# Nanobody contacts on a Rhodospirillaceae nucleotidyltransferase family protein

The target is a nucleotidyltransferase family protein from Rhodospirillaceae.

Target sequence: MPPNIETIRTALDRRATELARYKVRGMSVFGSVARREAGSDSDIDLLVEFDERRRPTLIDLVGLEHFLADLFQGPVDVVEATGLKPGIRDRVLRDAVKVF

Starting nanobody, numbered sequentially along the chain: QVKLQESGGGLVQPGGSLRLSCASSVPLSRLKVMGWYRQAPGKQRELVAGIFNDGETFYADSVKGRFTISRDDAKNTVFLQMNSLTTEDTAVYYCNALGKGRRGGRSYWGQGTQVTVSS

Modelled complex:
Amino acid sequence: MPPNIETIRTALDRRATELARYKVRGMSVFGSVARREAGSDSDIDLLVEFDERRRPTLIDLVGLEHFLADLFQGPVDVVEATGLKPGIRDRVLRDAVKVF
Amino acid sequence: QVKLQESGGGLVQPGGSLRLSCASSVPLSRLKVMGWYRQAPGKQRELVAGIFNDGETFYADSVKGRFTISRDDAKNTVFLQMNSLTTEDTAVYYCNALGKGRRGGRSYWGQGTQVTVSS
């Protein structure tokens, strides 16, 4: 079944404790899922907002990617807000839908 | 699809060293990042070290300076050199990999290898 915003939001809400362990403060979908154009093979594109006071590292980002890939049993691409390139930033802001 | 096989675990005294190996059934160039998780009894599995396809490495604070991750592309193998071991390092160690590509980022796991640090 194709990924959708509501299913993703429900799954993430059920895992709030795990997300907090990865220092996640918030998360939004963008790309084809956010535009409701996703097929069964579509990536889930996620913008993560970390709690920067907790000094997140690559352990947190890579750990989160592995956790989400297992949770959704499918392709996940996690983008950190502080690492957005200018051209990508406009597209992400236009499309983003908060899911956590 | 991608199979990962760990080896090198065992029993060692505190202060000792072990080297873990993780052999991949595919060339390492097809994997975005490989790493090692560990899980001690009653604890959650934690990521302790990783290495990206371009050779960049990262470590959990609990092992930084004591553990070194490396790769040998010719052997399709990733290594974890663990030095200055303490009883707190006792765990099952799992090799993990994330597949390459925006469409193909799957997580792959090995079966685990036991590391026991005890006098």

Binding was judged on the computer, from how a model rated each interface; the structures were computed too, and nothing here was measured.

## CDR2 and the far end of CDR3

The opening round made two edits to the starting design, E56I in CDR2 and S107T late in CDR3. The new design was more likely to bind, by the model, and became the current lead. E56 had only grazed the target's L58, and I56 made no steady contact at all. At the other site, S107 had been merely close to the target's H66, A69 and D70, while T107 rested against H66 and D70 and formed an H-bond to D70. Threonine keeps serine's hydroxyl and adds a methyl group, which may have helped it fill this spot. The contacts changed for the better only at 107, but the edits were not tested apart.

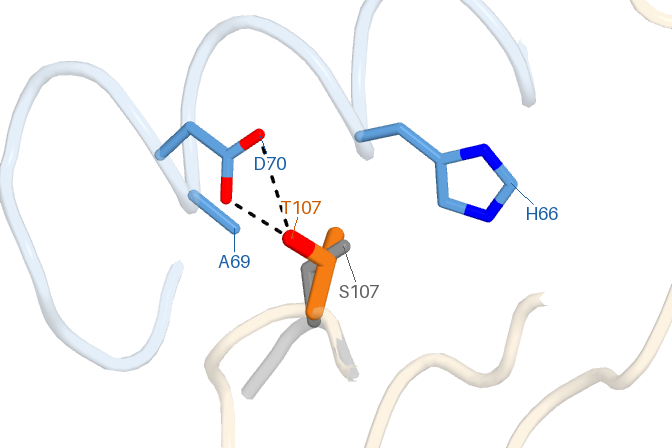
S107T near the target's H66, A69 and D70, with the old side chain in gray, the new one in orange and the target's residues in blue. The close-ups each come from a single predicted structure, whose polar contacts are dashed; the text goes by what most predictions agree on, which may be fewer bonds.

Next came Y59V, at the end of CDR2, and R102L, in the middle of CDR3. This pair was less likely to bind, by the model, so the current lead stayed in place. Position 59 changed little: tyrosine and valine alike made only slight contact with the target's I59. R102 had formed an H-bond to the backbone of the target's D41, and L102 was left with a light touch on D43. A leucine side chain cannot form H-bonds, which probably accounts for that loss. Elsewhere, the binder's V33 also lost its contact with the target's V62.

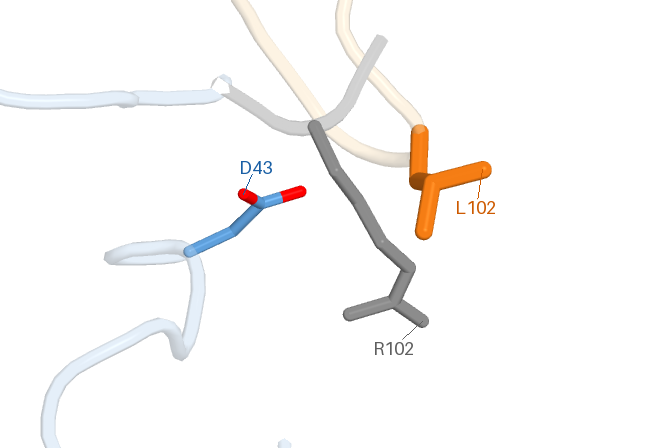
R102L beside the target's D43, with the old binder laid onto the new pose.

## The middle of CDR3

Two CDR3 glycines were replaced in the following round, through the edits G101R and G105Y. By the model, the result was much less likely to bind, and the lead was kept. G101 had lightly touched the target's P75, and G105 had sat close to A69, G74, P75 and V76. With both edits in place, the model could no longer settle on a convincing arrangement of the two proteins, so there are no new contacts to compare. Glycine has no side chain, and large replacements may have crowded a loop that ran close to the target.

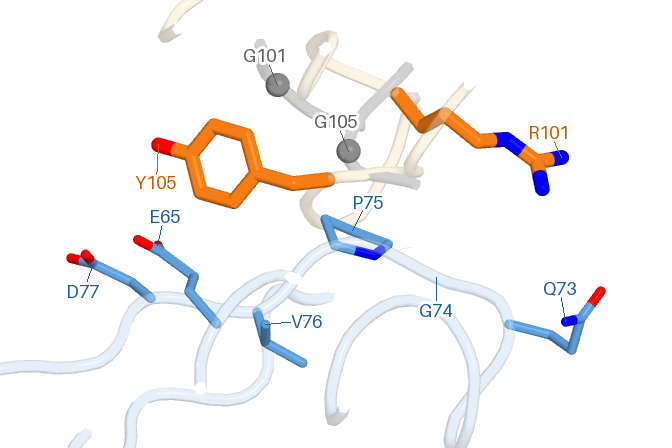
G101R and G105Y laid onto the earlier design's pose, near the target's E65, Q73, G74, P75, V76 and D77.

D54S in CDR2 was then combined with L98H and G104R in CDR3. Again the model rated binding as much less likely, and the three edits were dropped. In the current lead, L98 lay against the target's E65 and H66, while D54 and G104 had no steady partner on the target. The altered design had no reliable predicted pose. The contacts therefore do not explain the drop, nor do they show which of the three edits mattered.

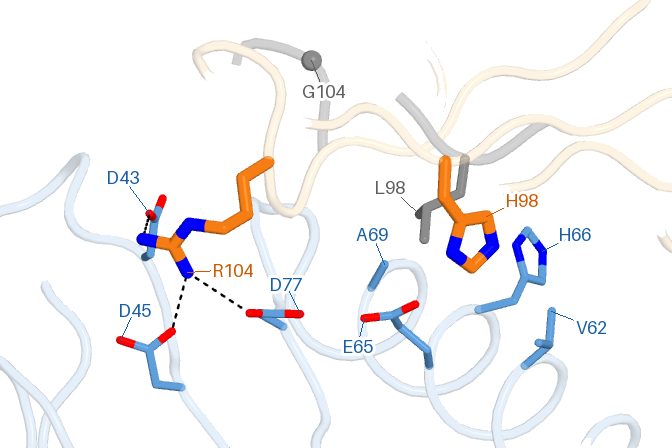
L98H and G104R near the target's D43, D45, V62, E65, H66, A69 and D77.

Position 98 was edited again in the next round, as L98K, together with N96Y. The pair was much less likely to bind, by the model, and was not carried forward. On paper K98 did a good deal: it formed salt bridges with the target's E65 and D77 and an H-bond to the backbone of V76, and the backbone of the binder's G104 gained an H-bond to D43. But the whole pose shifted. The binder's K32 lost its salt bridge with E65, V33 and F52 both came away from V62, and Y96 kept its packing on H66 without N96's H-bond. The new charge pairs probably did not make up for the contacts given up around them.

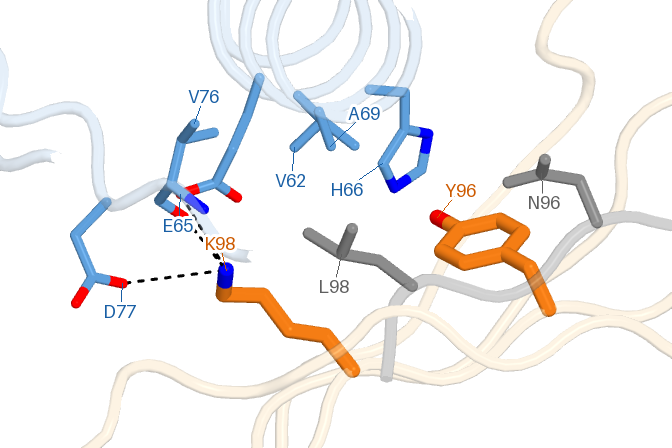
N96Y and L98K near the target's V62, E65, H66, A69, V76 and D77.

L98S and G105S put two serines into CDR3. The model found this version less likely to bind, and the lead did not change. Each serine did find a partner, S98 through an H-bond to the target's H66 and S105 by resting on P75. Against that, L98's packing on E65 and H66 was gone, V33 lost V62, N96 no longer packed on H66, and T107 lost its H-bond to D70. Serine is smaller and more polar than leucine, so it likely covered less of the target's surface at 98.

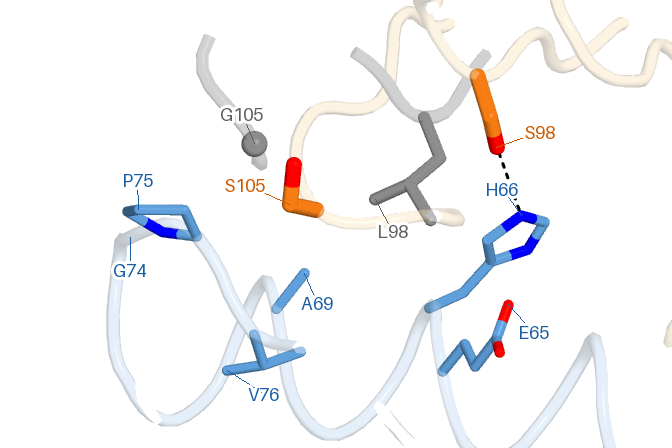
L98S and G105S near the target's E65, H66, A69, G74, P75 and V76.

## The CDR2 phenylalanines, F52 and F58

F58Y was paired with R102Y. This combination came out as much less likely to bind, by the model, and was set aside. F58 sat in CDR2 against the target's L58, I59 and V62, a greasy stretch of helix, and R102 still held its H-bond to the backbone of D41. No dependable pose came back for the edited design, so the fate of either contact is unknown. Tyrosine adds a polar hydroxyl to phenylalanine's ring, which may suit such a hydrophobic patch less well.

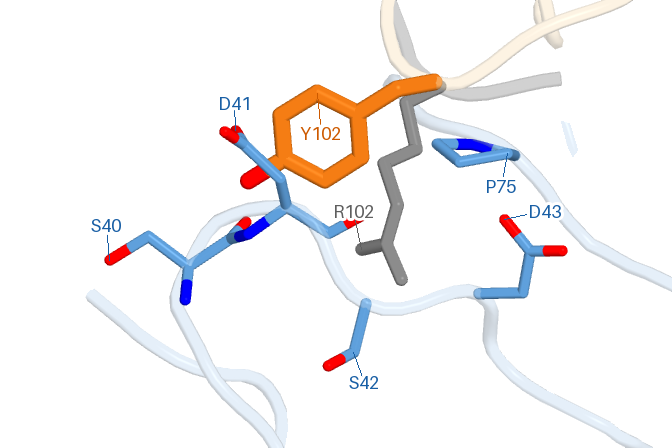
R102Y laid onto the earlier design's pose, near the target's S40, D41, S42, D43 and P75.

The round after that made three edits, F52N and Y59A in CDR2 and T107P in CDR3. They left the design much less likely to bind, by the model, and the lead stood. F52 had covered the target's L58 and V62, Y59 had only brushed I59, and T107 had both packed on H66 and D70 and formed an H-bond to D70. The model gave no trustworthy placement for the triple variant. Asparagine is small and polar, a poor stand-in for an aromatic ring against leucine and valine, though the other two edits may have contributed.

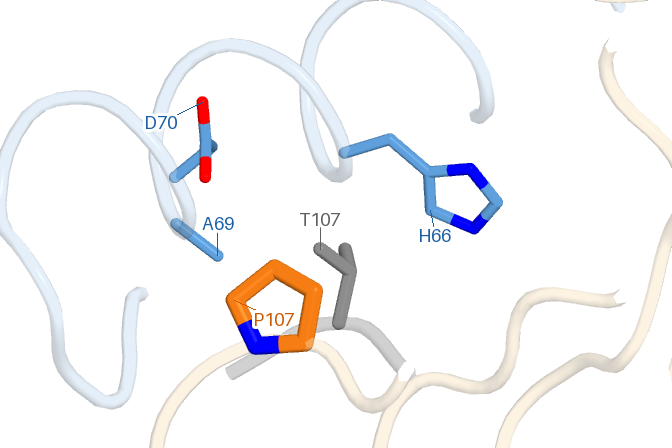
T107P near the target's H66, A69 and D70.

K32Y in CDR1, F58R in CDR2 and R102L in CDR3 were tried together. Binding became much less likely, by the model, and none of the three was kept. In the current lead K32 formed salt bridges with the target's E65 and D77, F58 filled its place among L58, I59 and V62, and R102 held the backbone of D41. Once more the pose could not be predicted with confidence. An arginine at 58 would bring a positive charge to a hydrophobic patch, which is a likely part of the problem, but losing K32's charge may have counted too.

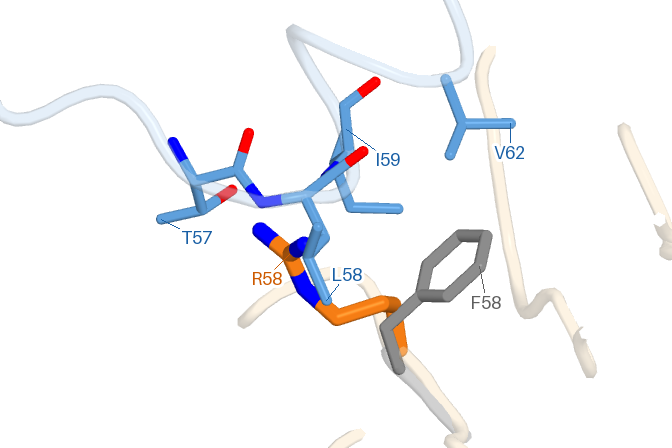
F58R laid onto the earlier design's pose, near the target's T57, L58, I59 and V62.

F58I and G105T came next. The model rated the pair much less likely to bind, so the lead was unchanged. Isoleucine is as greasy as the patch formed by the target's L58, I59 and V62, so polarity cannot be the objection here. It lacks phenylalanine's flat ring, however, and that may matter. G105, for its part, ran close to A69, G74, P75 and V76, where threonine adds bulk. Without a reliable pose, the two effects cannot be separated.

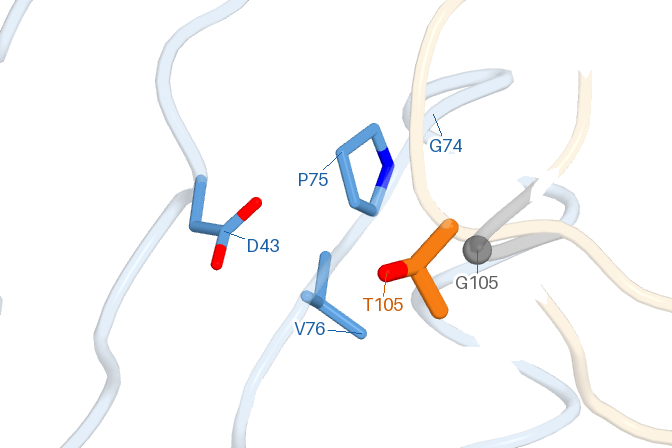
G105T laid onto the earlier design's pose, near the target's D43, G74, P75 and V76.

## Where CDR1 meets CDR3

V33Y in CDR1 was combined with L98H in CDR3. This design was more likely to bind, by the model, and replaced the current lead. V33 had touched only the target's V62; Y33 packed on V62, E65 and H66 and formed H-bonds to E65 and H66. H98 kept the packing on E65, gave up L98's contact with H66, and formed an H-bond to the backbone of V76. Nearby, the backbones of the binder's R103 and G105 gained H-bonds to D43 and to the backbone of V76, and R106 settled on P75. N96's packing on H66 and T107's H-bond to D70 were lost. Tyrosine offers both a ring and a hydroxyl, which probably suits a spot where greasy and polar residues sit side by side.

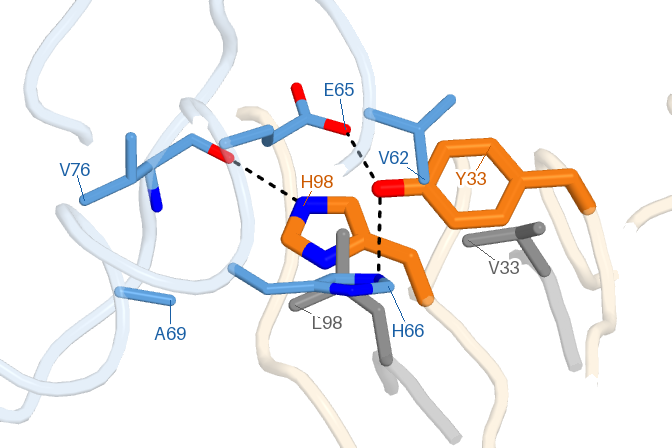
V33Y and L98H near the target's V62, E65, H66, A69 and V76.

With that design as the lead, F52H and T107R were introduced. The outcome was much less likely to bind, by the model, and both edits were discarded. F52 had been lying against the target's L58 and V62, and T107 against H66. No firm pose was available for the variant. Histidine keeps an aromatic ring but is far more polar than phenylalanine, a plausible handicap beside leucine and valine. The arginine at 107 could also have contributed.

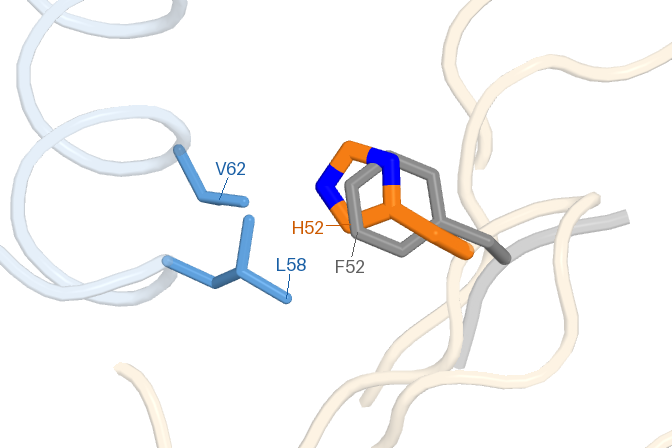
F52H near the target's L58 and V62.

G104I and R106T altered the CDR3 stretch facing the target's P75. By the model, the design was much less likely to bind, and the lead held. This time there was a pose to inspect. G104 had been just within reach of D43, and I104 made only slight contact with D41 and P75. R106 had packed on G74 and P75, while T106 kept P75 alone, probably because its side chain is shorter. Between them, G105 lost its backbone H-bond to the backbone of V76. The two edits were not tried separately.

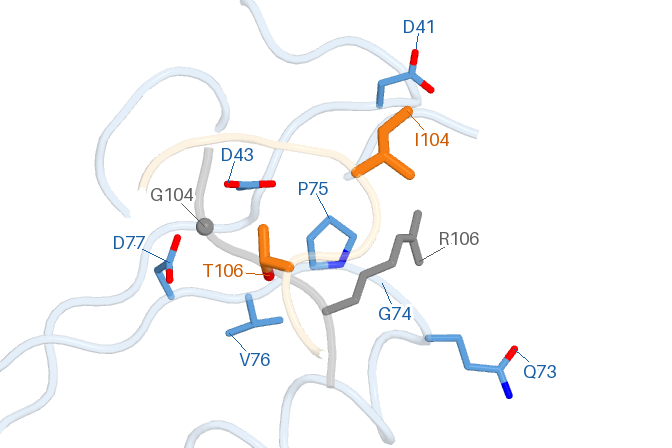
G104I and R106T near the target's D41, D43, Q73, G74, P75, V76 and D77.

In another round, Y33V, F58V and H98I put aliphatic side chains at three contact positions. The model scored this as much less likely to bind, and the lead was retained. Y33 had been packing on and forming H-bonds with the target's E65 and H66, F58 had covered L58, I59 and V62, and H98 had reached the backbone of V76. No credible pose was returned. Valine and isoleucine side chains cannot form H-bonds, so those made by Y33 and H98 could not have been kept, a likely cost.

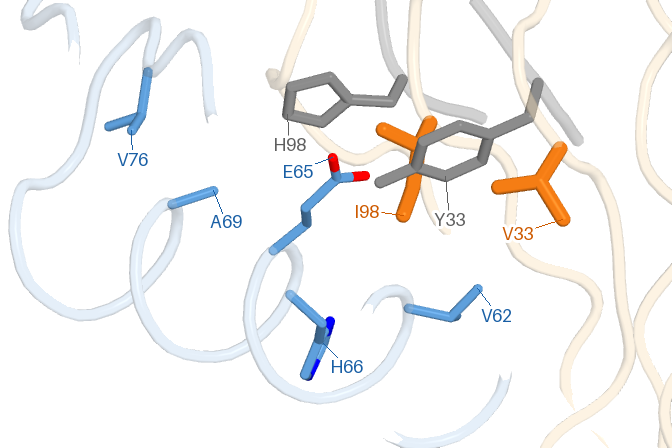
Y33V and H98I near the target's V62, E65, H66, A69 and V76.

## CDR1 and position 104 of CDR3

R30S and M34T in CDR1 were joined by G104R in CDR3. The design was more likely to bind, by the model, and became the current lead. Neither R30 nor M34 had a steady contact with the target, and neither did their replacements. G104 had only skimmed D43, but R104 formed salt bridges with the target's D43, D45 and D77 and packed on D77. The backbone H-bond from R103 to D43 and T107's packing on H66 were lost. A positive charge among three aspartates is a natural match and the likeliest source of the gain, although the CDR1 edits could have helped in ways the contacts do not show.

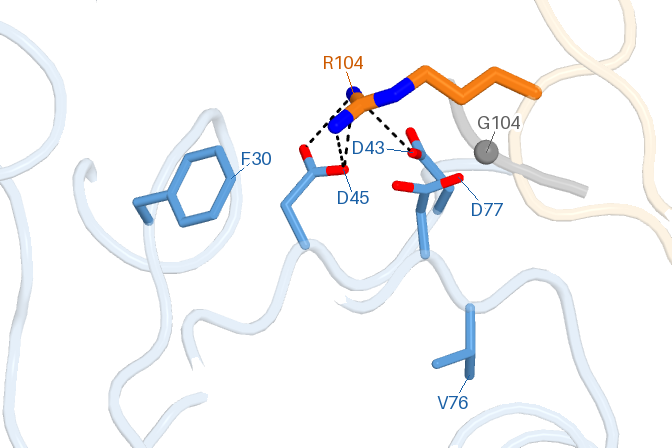
G104R near the target's F30, D43, D45, V76 and D77.

Y33F, F58Y and T107I were then tested on this lead. Together they were much less likely to bind, by the model, and the lead remained. F33 kept only V62 of the three target residues Y33 had packed on, and it lost both H-bonds, as expected without the hydroxyl. Y58 held on to I59 but not L58 or V62. I107 packed on H66, R106 gained a salt bridge with D43, and H98 turned from the backbone of V76 to H66. K32 also lost its H-bond to the backbone of V78, and L47 its contact with V62.

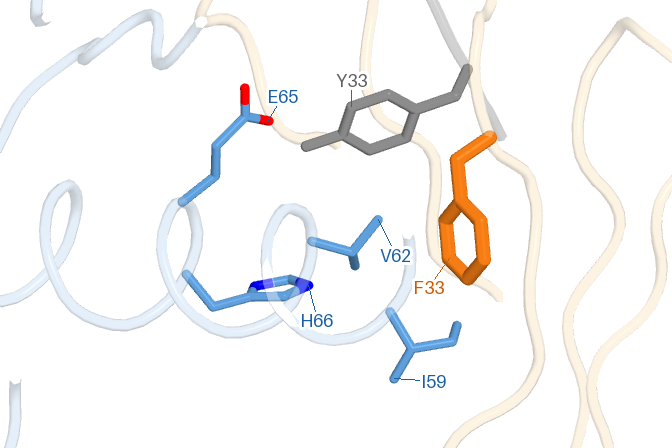
Y33F near the target's I59, V62, E65 and H66.

Y33W and R104L followed. By the model, this pair was much less likely to bind, and neither edit was adopted. Y33 had been engaged with V62, E65 and H66, and R104 with the three aspartates D43, D45 and D77. The model offered no pose worth reading for the variant. Leucine carries no charge, so it could not have replaced R104's salt bridges, which probably explains part of the fall.

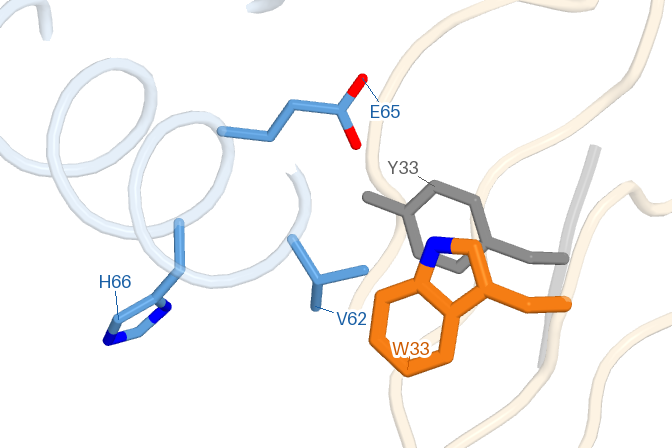
Y33W near the target's V62, E65 and H66.

## The whole interface

The best design overall was the one that brought in R30S, M34T and G104R on top of E56I, S107T, V33Y and L98H. The model rated it far more likely to bind than the starting nanobody.

Final nanobody: QVKLQESGGGLVQPGGSLRLSCASSVPLSSLKYTGWYRQAPGKQRELVAGIFNDGITFYADSVKGRFTISRDDAKNTVFLQMNSLTTEDTAVYYCNAHGKGRRRGRTYWGQGTQVTVSS

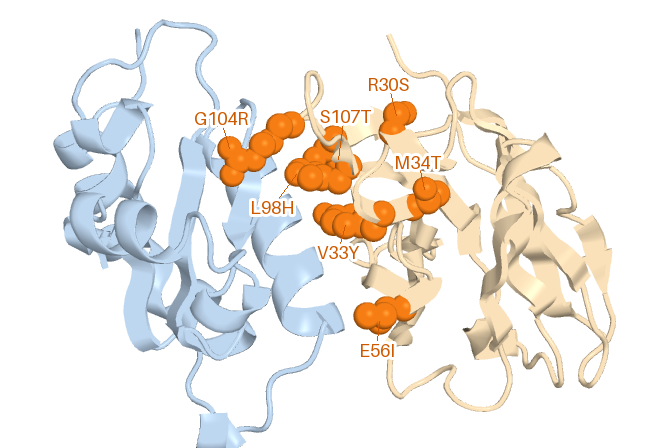
The whole final complex, with the target in pale blue, the binder in pale orange, and the side chains that differ from the start as orange spheres.

## What this target wants from a binder

The predictions favor a binder that matches three neighboring surfaces. The first is the greasy helix stretch of L58, I59 and V62, covered by the binder's F52 and F58 with help from L47. Phenylalanine looks like the safest choice at both CDR2 positions: every replacement tried, whether polar, charged or aliphatic, came in a round that scored much worse, though always with other edits.

The second is the helix around E65 and H66, where the binder needs polar and aromatic side chains. Tyrosine was favored at 33 over valine, phenylalanine and tryptophan, and K32 supplied a positive charge for E65 and D77. Histidine at 98 did well only alongside Y33, having failed in an earlier combination, so its value may depend on its surroundings.

The third is the acidic group of D43, D45 and D77, which calls for a positive charge. Arginine at 104 met it in the final design, but the same edit had failed in other company before Y33 was present. Next to it, G105 is best left as glycine, since tyrosine, serine and threonine all appeared in losing rounds.

What to avoid, as far as these combined edits can show, is polarity or charge against the greasy helix, bulk at G105, and new charge pairs that pull the rest of the interface out of place.